# Nanobody replacements against a GspG-domain protein

The surface covered by this nanobody was mostly loops, with a little helix and strand, and it mixed prolines and alanines with charged side chains. It belonged to a type II secretion system protein GspG C-terminal domain-containing protein from unclassified Elusimicrobiota. All structures and binding outcomes here were predicted, not measured.

Target sequence: MKRKFAFAAAAAALVLAAAWLTDFSSGMDPQEAIRKLSGLRMSLALYAMEGKTPPAAFADVIGAGKLEEAPTLKLPWHLRSARVRDVPSRAVTDTGGWAYVNAPADPDFGQVFIDCSHRDPKGRFWSEF

Starting nanobody: QWQLVESGGGLVQAGGSLRLSCTASGFTFSDYATGWYRQTAGNEREWVAFINRLGWLVYADSVKGRFTISRDNAKNTVYLQMNSLKPEDTAVYYCAASRRIGPSSGDVEEYWGQGTPVTVSS

Here is the predicted structure of the unmutated complex.
């Protein structure tokens, strides 16, 4: 009884660990991520048209009512994240969330991108969408 | 060989106006984010105004409403119209152009002018 229970518990643990690793290593559908990215870019464009300039921080888009919340990403080797980090440049740091370039003198000022260093199933970098 | 040449600096009374110009040769300005920095003695350069590659005009809070940046792509020239000048606007003004070199690195290609001094007397 105890030895059979120990084998069953160990087998269940291995199955759960394998399932978790499969989910953790997997990314969302790239088309879903592109739709979410396009939505964020639309919200930024609406903000910039009213204010004549991109926001100084991404949170200003939410504060101005152009977006209720950032959508959730699931990227390979990352937990699910809806975080948007304000960053000084379009450098990839692989946080698995969104990044917004908020440095006014940077050539990419006002852009949002996916901060993931991995590739999608077609071999495209998530950060280059 | 590339070059950025600034002009239009000088001495002006407080409340006065100046127009700075920066002309590029050896590369096309319209492919770059372009604008102006300024520097006072003993301090780091600070950005003043920029036109990004998407065409957005961005101003430092200290110059909003007084300074206007523009670009004439046919002349490969960027301008800074400075109105209602204050003594604290006294600095060496630098023209700059930049663009990202690669999609993943965040590294930028930068060009700088020689600087043009502006003095605003009280």
């Amino acid at each position: 009884m105890k030895r059979k229970f120990a084998f069953a518990a160990a087998a269940a643990a291995l199955v759960l660990a394998a399932a978790w690793l499969t989910d953790f290593s997997s990314g969302m559908d790239p088309q879903e991520a592109i739709r979410k990215l396009s939505g964020l870019r639309m919200s930024l464009a609406l903000y910039a048209m009213e204010g004549k300039t991109p926001p100084a921080a991404f949170a200003d888009v939410i504060g101005a009512g152009k977006l209720e919340e950032a959508p959730t990403l699931k990227l390979p080797w990352h937990l699910r994240s809806a975080r948007v980090r304000d960053v000084p440049s379009r450098a990839v740091t692989d946080t698995g969330g969104w990044a917004y370039v908020n440095a006014p003198a940077d050539p990419d000022f006002g852009q949002v991108f996916i901060d993931c260093s991995h590739r999608d199933p077609k071999g495209r970098f998530w950060s280059e969408f | 060989q590339w070059q950025l040449v600034e002009s239009g600096g000088g001495l002006v009374q407080a409340g006065g106006s100046l127009r700075l110009s920066c002309t590029a040769s050896g590369f096309t300005f319209s492919d770059y984010a372009t604008g102006w920095y300024r520097q006072t003695a003993g301090n780091e350069r600070e950005w003043v105004a920029f036109i990004n590659r998407l065409g957005w005009l961005v101003y430092a809070d200290s110059v909003k409403g007084r300074f206007t940046i523009s670009r004439d792509n046919a002349k490969n020239t960027v301008y800074l119209q400075m109105n209602s000048l204050k003594p604290e606007d006294t600095a060496v003004y630098y023209c700059a152009a930049s663009r990202r070199i690669g999609p993943s690195s965040g590294d930028v290609e930068e060009y700088w002018g020689q600087g043009t001094p502006v003095t605003v007397s009280s």

Residues are numbered sequentially along each chain, not by an antibody scheme. At the start, the binder's framework residues W47 and F50 rested on target P104 and A105, binder N52 hydrogen-bonded to the backbone of target F109, and binder V58 lay against target P104 and F109. Each mutant was made from the best design so far, called the parent.

1. S105W replaced a CDR3 serine that only grazed target A91. Scored against the parent, the mutant was predicted to bind worse. It could not be placed reliably on the target, so no contacts explained the loss.

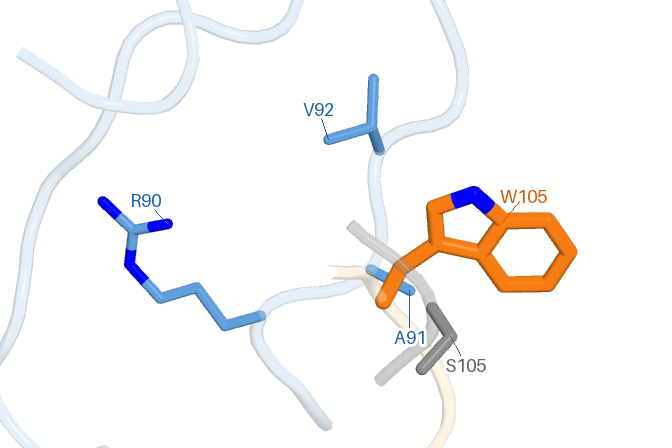
S105W is shown near target R90, A91 and V92, with the old side chain gray, the new one orange and target residues blue. Here and below, any dashes link polar atoms that lie close in one sampled model; some don't hold up in repeat predictions, and the text doesn't count them.

2. S104G/E110R changed CDR3, where S104 brushed target A91 and E110 had no lasting contact. This mutant was expected to bind far more avidly than the parent, and replaced it. G104 made a backbone-to-backbone hydrogen bond with target V92, while R110 only skimmed target A105. In CDR2, R53 gained a backbone hydrogen bond with target P107 and a salt bridge with target D108, and L54 settled on target G110. Glycine's flexibility may have let the backbones meet, and the charge reversal may have suited the acidic target loop, but neither replacement was tested alone.

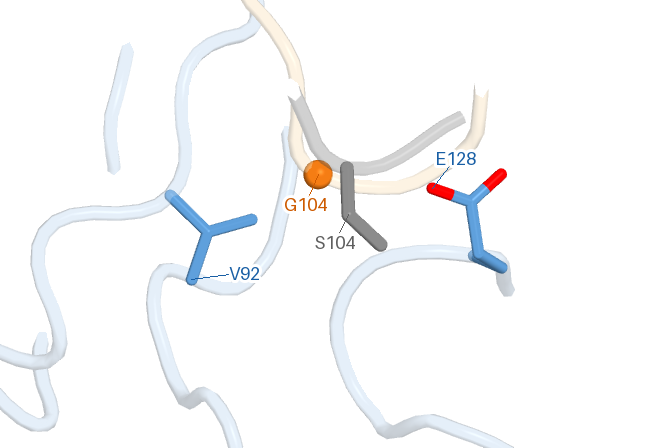
S104G is shown with target V92 and E128.

3. R53H/R100K replaced two arginines. Binder R53 held target P107 and D108, while R100, in CDR3, formed salt bridges with target D108 and E128 and leaned on the like-charged target R90. With both replacements, modelled binding was far worse than the parent's. No dependable pose emerged. Disrupted salt bridges were a possible cause, but the two effects could not be separated.

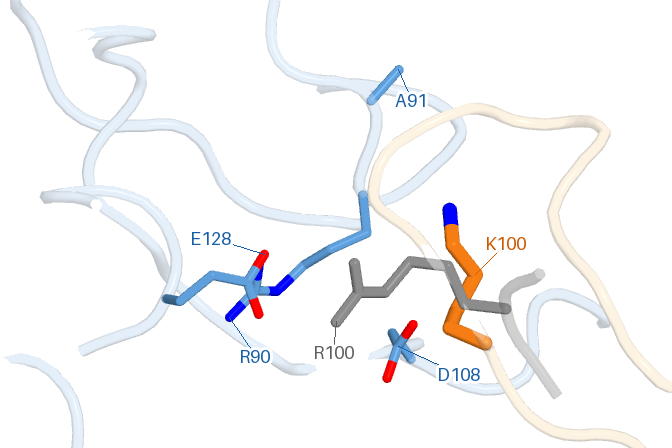
R100K is overlaid on the parent's pose, with target R90, A91, D108 and E128.

4. A33V/R53L altered a CDR1 alanine resting on target P107 and the arginine paired with target D108. Its computed binding was judged worse than the parent's. Both new side chains touched P107, but position 53 lost its backbone hydrogen bond and salt bridge, and binder L54 left target G110. Either replacement could have nudged CDR2 out of position.

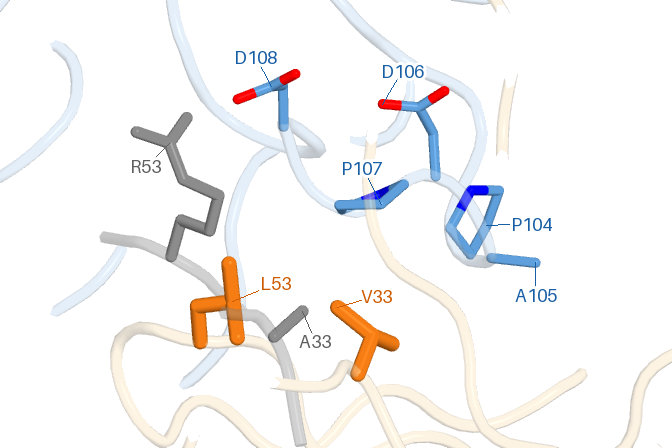
A33V and R53L are shown with target residues P104 through D108.

5. R53W changed only the arginine that gripped target P107 and D108. The mutant was predicted to bind far less avidly than the parent. Its placement was uncertain, although tryptophan's double ring may simply have been too bulky here.

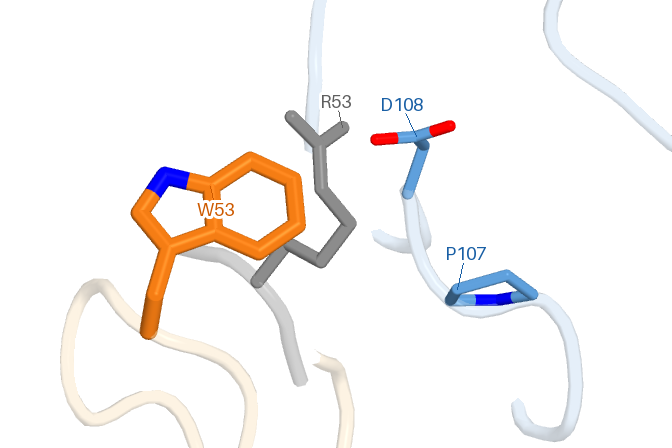
R53W is overlaid on the parent's pose, with target P107 and D108.

6. V108Y replaced a CDR3 valine lying against target P107. With tyrosine in place, the target was predicted to be engaged better, and this mutant became the parent. Y108 lay across target D106 and P107 and hydrogen-bonded to target D106 and D108. Binder N52, P103 and G104 gained contacts with target P107, F125 and E128, respectively. Meanwhile, binder W47 left target P104, W56 left target M49, and R100 lost its salt bridge to target D108. Tyrosine probably suited this loop by offering a ring to the proline and a hydroxyl to the aspartates.

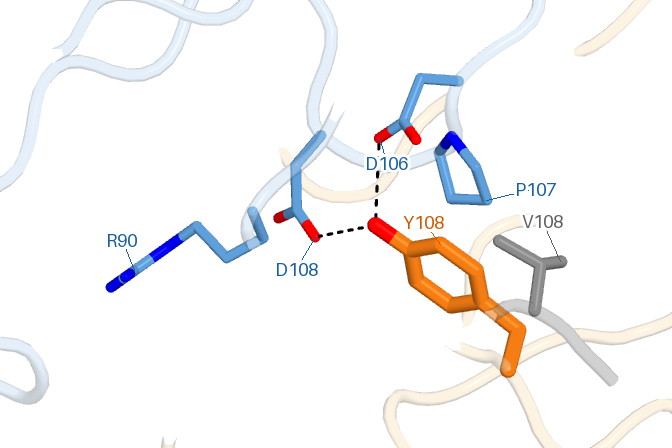
V108Y is shown with target R90, D106, P107 and D108.

7. W56F shrank a CDR2 tryptophan that spanned target A48, K52, T53 and P54. Compared with the parent, its modelled binding was worse. F56 kept A48 and P54 but no longer reached K52 or T53. The smaller ring apparently covered too little, even though binder W47 regained target P104 and binder S98 met target P107.

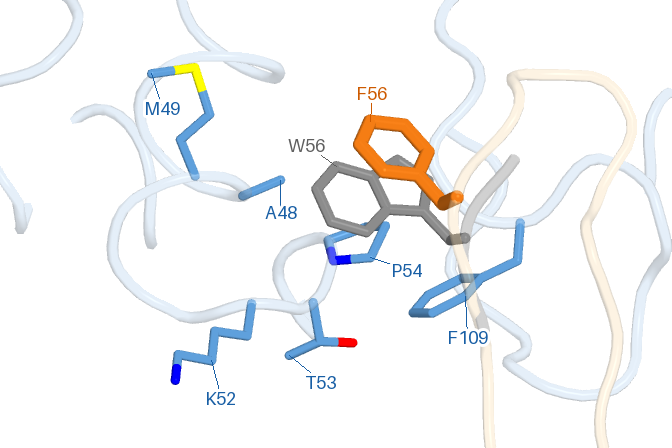
W56F is shown with target A48, M49, K52, T53, P54 and F109.

8. A33G/R110K changed the alanine seated on target P107 and an arginine that now just brushed that proline. The mutant was expected to bind far less avidly than the parent. G33 scarcely reached P107, and K110 had no stable partner. Binder W47 regained target P104, but R53 no longer nestled against target D108, and G104 lost its hydrogen bond to target E128. Removing alanine's methyl group may have loosened the fit around the proline, although the lysine could also have contributed.

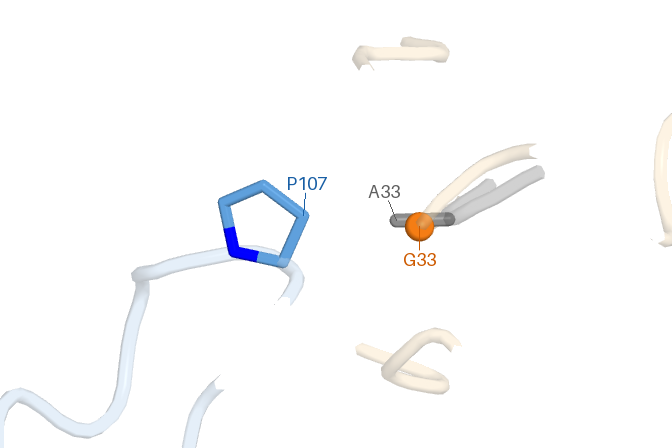
A33G is shown with target P107.

9. G106H replaced a CDR3 glycine in light contact with target S89, R90 and A91. With histidine there, predicted binding was far worse than the parent's. No trustworthy pose was found; there may have been no room for a side chain.

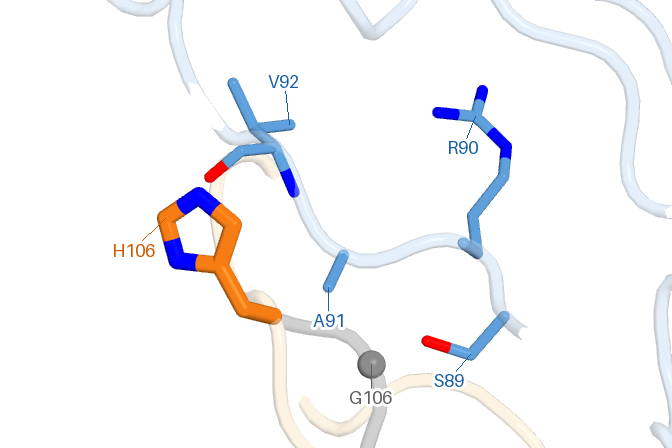
G106H is shown with target S89, R90, A91 and V92.

10. S105L replaced the serine that skimmed target R90 and A91. Scored against the parent, its computed binding was far worse. Leucine only grazed A91, while binder N52 and R53 lost their snug fit against target P107 and D108, and G104 lost its bond to target E128. Together with S105W, this suggested that large hydrophobic residues here unsettled the interface.

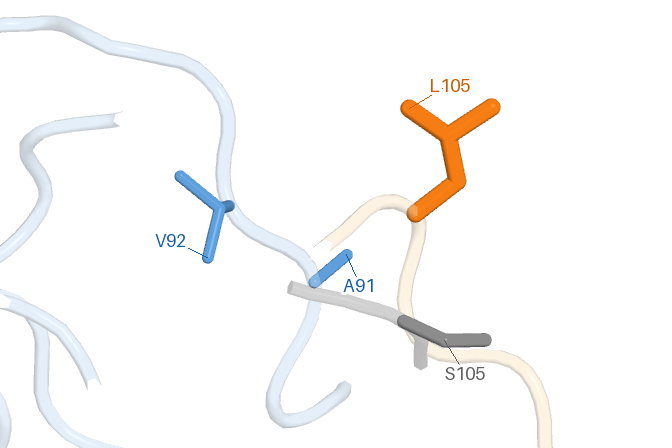
S105L is shown with target A91 and V92.

11. R100H/G104Y replaced the arginine touching target R90 and paired with target E128, along with the glycine whose backbone bonded to target V92 and E128. The mutant was predicted to bind far less avidly than the parent. H100 still touched R90 but lacked the salt bridge. Y104 gave up glycine's bonds, instead contacting target S117 and F125 and hydrogen-bonding to the S117 backbone. Binder N52 and R53 also lost close contacts with target P107 and D108. The new contacts apparently could not repay these losses, though neither replacement was isolated.

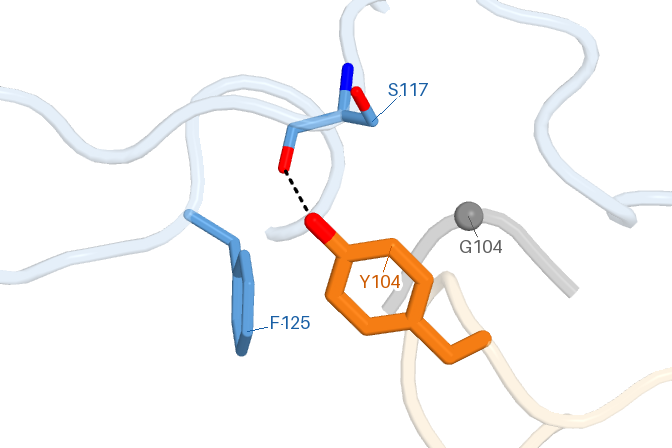
G104Y is shown with target S117 and F125, with the parent overlaid on the mutant's pose.

12. G106I put a branched side chain on the glycine beside target S89, R90 and A91. With isoleucine in place, the target was expected to be engaged far worse than by the parent. No reliable pose was obtained. Since histidine fared similarly, the position probably needed glycine's small size or backbone freedom.

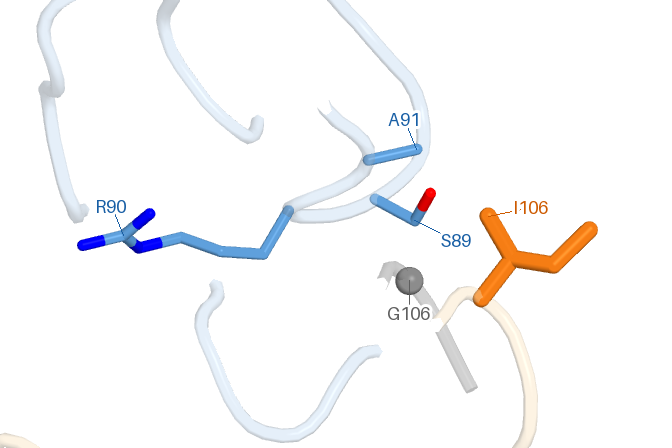
G106I is shown with target S89, R90 and A91.

13. R53F replaced the arginine that bonded to the backbone of target P107 and formed a salt bridge with target D108. Its predicted binding was judged better, and it became the parent. F53 kept the backbone bond and lay against both residues. Binder R100 left target R90 and E128 and took up a salt bridge with D108. A single flat ring may have fitted where tryptophan did not, while R100 supplied the charge. However, tryptophan and leucine had been tried in a parent lacking Y108, so the comparison was imperfect.

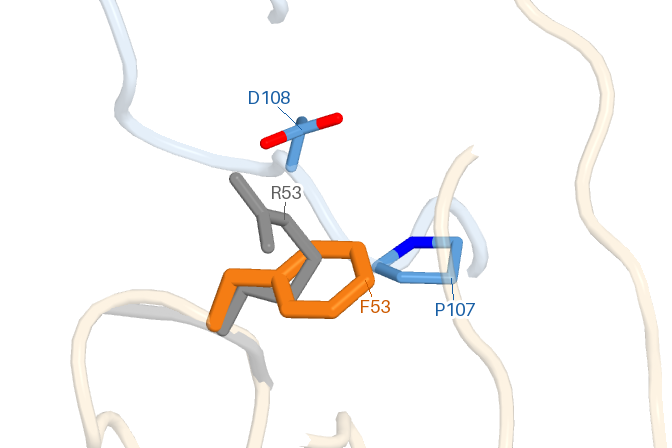
R53F is shown with target P107 and D108.

14. R110G removed a CDR3 side chain in only glancing contact with target P107. The mutant was expected to bind less avidly than the parent. G110 made no persistent contact, and so small a change did not explain the result. Loop stiffness or overall charge may have mattered.

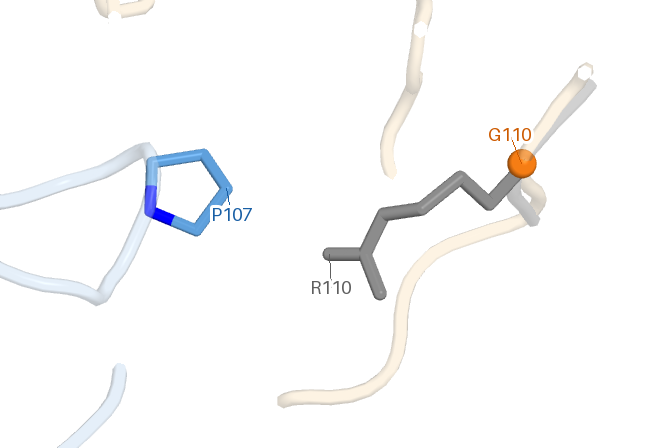
R110G is shown with target P107.

15. F53H exchanged the ring resting on target P107 and D108 for a smaller, polar one. With histidine in place, modelled binding was worse than the parent's. H53 kept those contacts and added a hydrogen bond to D108, but binder R100 moved from D108 back to target R90 and E128. The added bond may have been a poor trade for that salt bridge and phenylalanine's nonpolar surface.

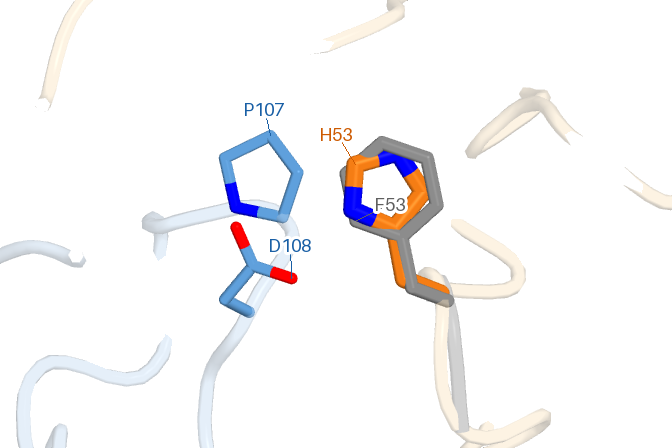
F53H is shown with target P107 and D108.

The best design overall was mutant 13, carrying R53F/S104G/V108Y/E110R. Its interface was modelled with confidence, and it was predicted to bind far better than the starting nanobody.

Final sequence: QWQLVESGGGLVQAGGSLRLSCTASGFTFSDYATGWYRQTAGNEREWVAFINFLGWLVYADSVKGRFTISRDNAKNTVYLQMNSLKPEDTAVYYCAASRRIGPGSGDYERYWGQGTPVTVSS

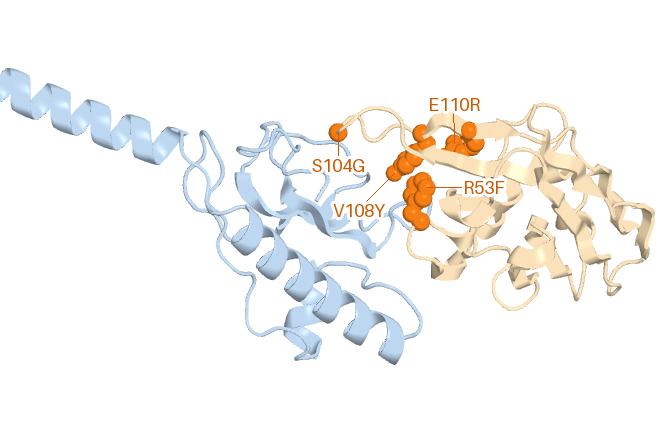
The final complex is shown with the target pale blue, the binder pale orange and the side chains that differ from the start as orange spheres.

The predictions favored a binder that enclosed the target loop from P104 to F109. Binder A33, N52, F53 and Y108 surrounded target P107, with W47, F50 and V58 covering the neighboring loop residues. The preferred side chains were phenylalanine at binder position 53, tyrosine at 108 to reach the aspartates, and a broad tryptophan at 56. Glycine at 104 allowed a backbone bond to target V92, and arginine at 100 paired with target D108, although these, like A33, were never varied alone. Arginine was preferred to glycine at 110 despite making little contact. The predictions argued against adding side chains at binder position 106, placing large hydrophobic residues at 105, shrinking the ring at 56, or using tryptophan or histidine at 53.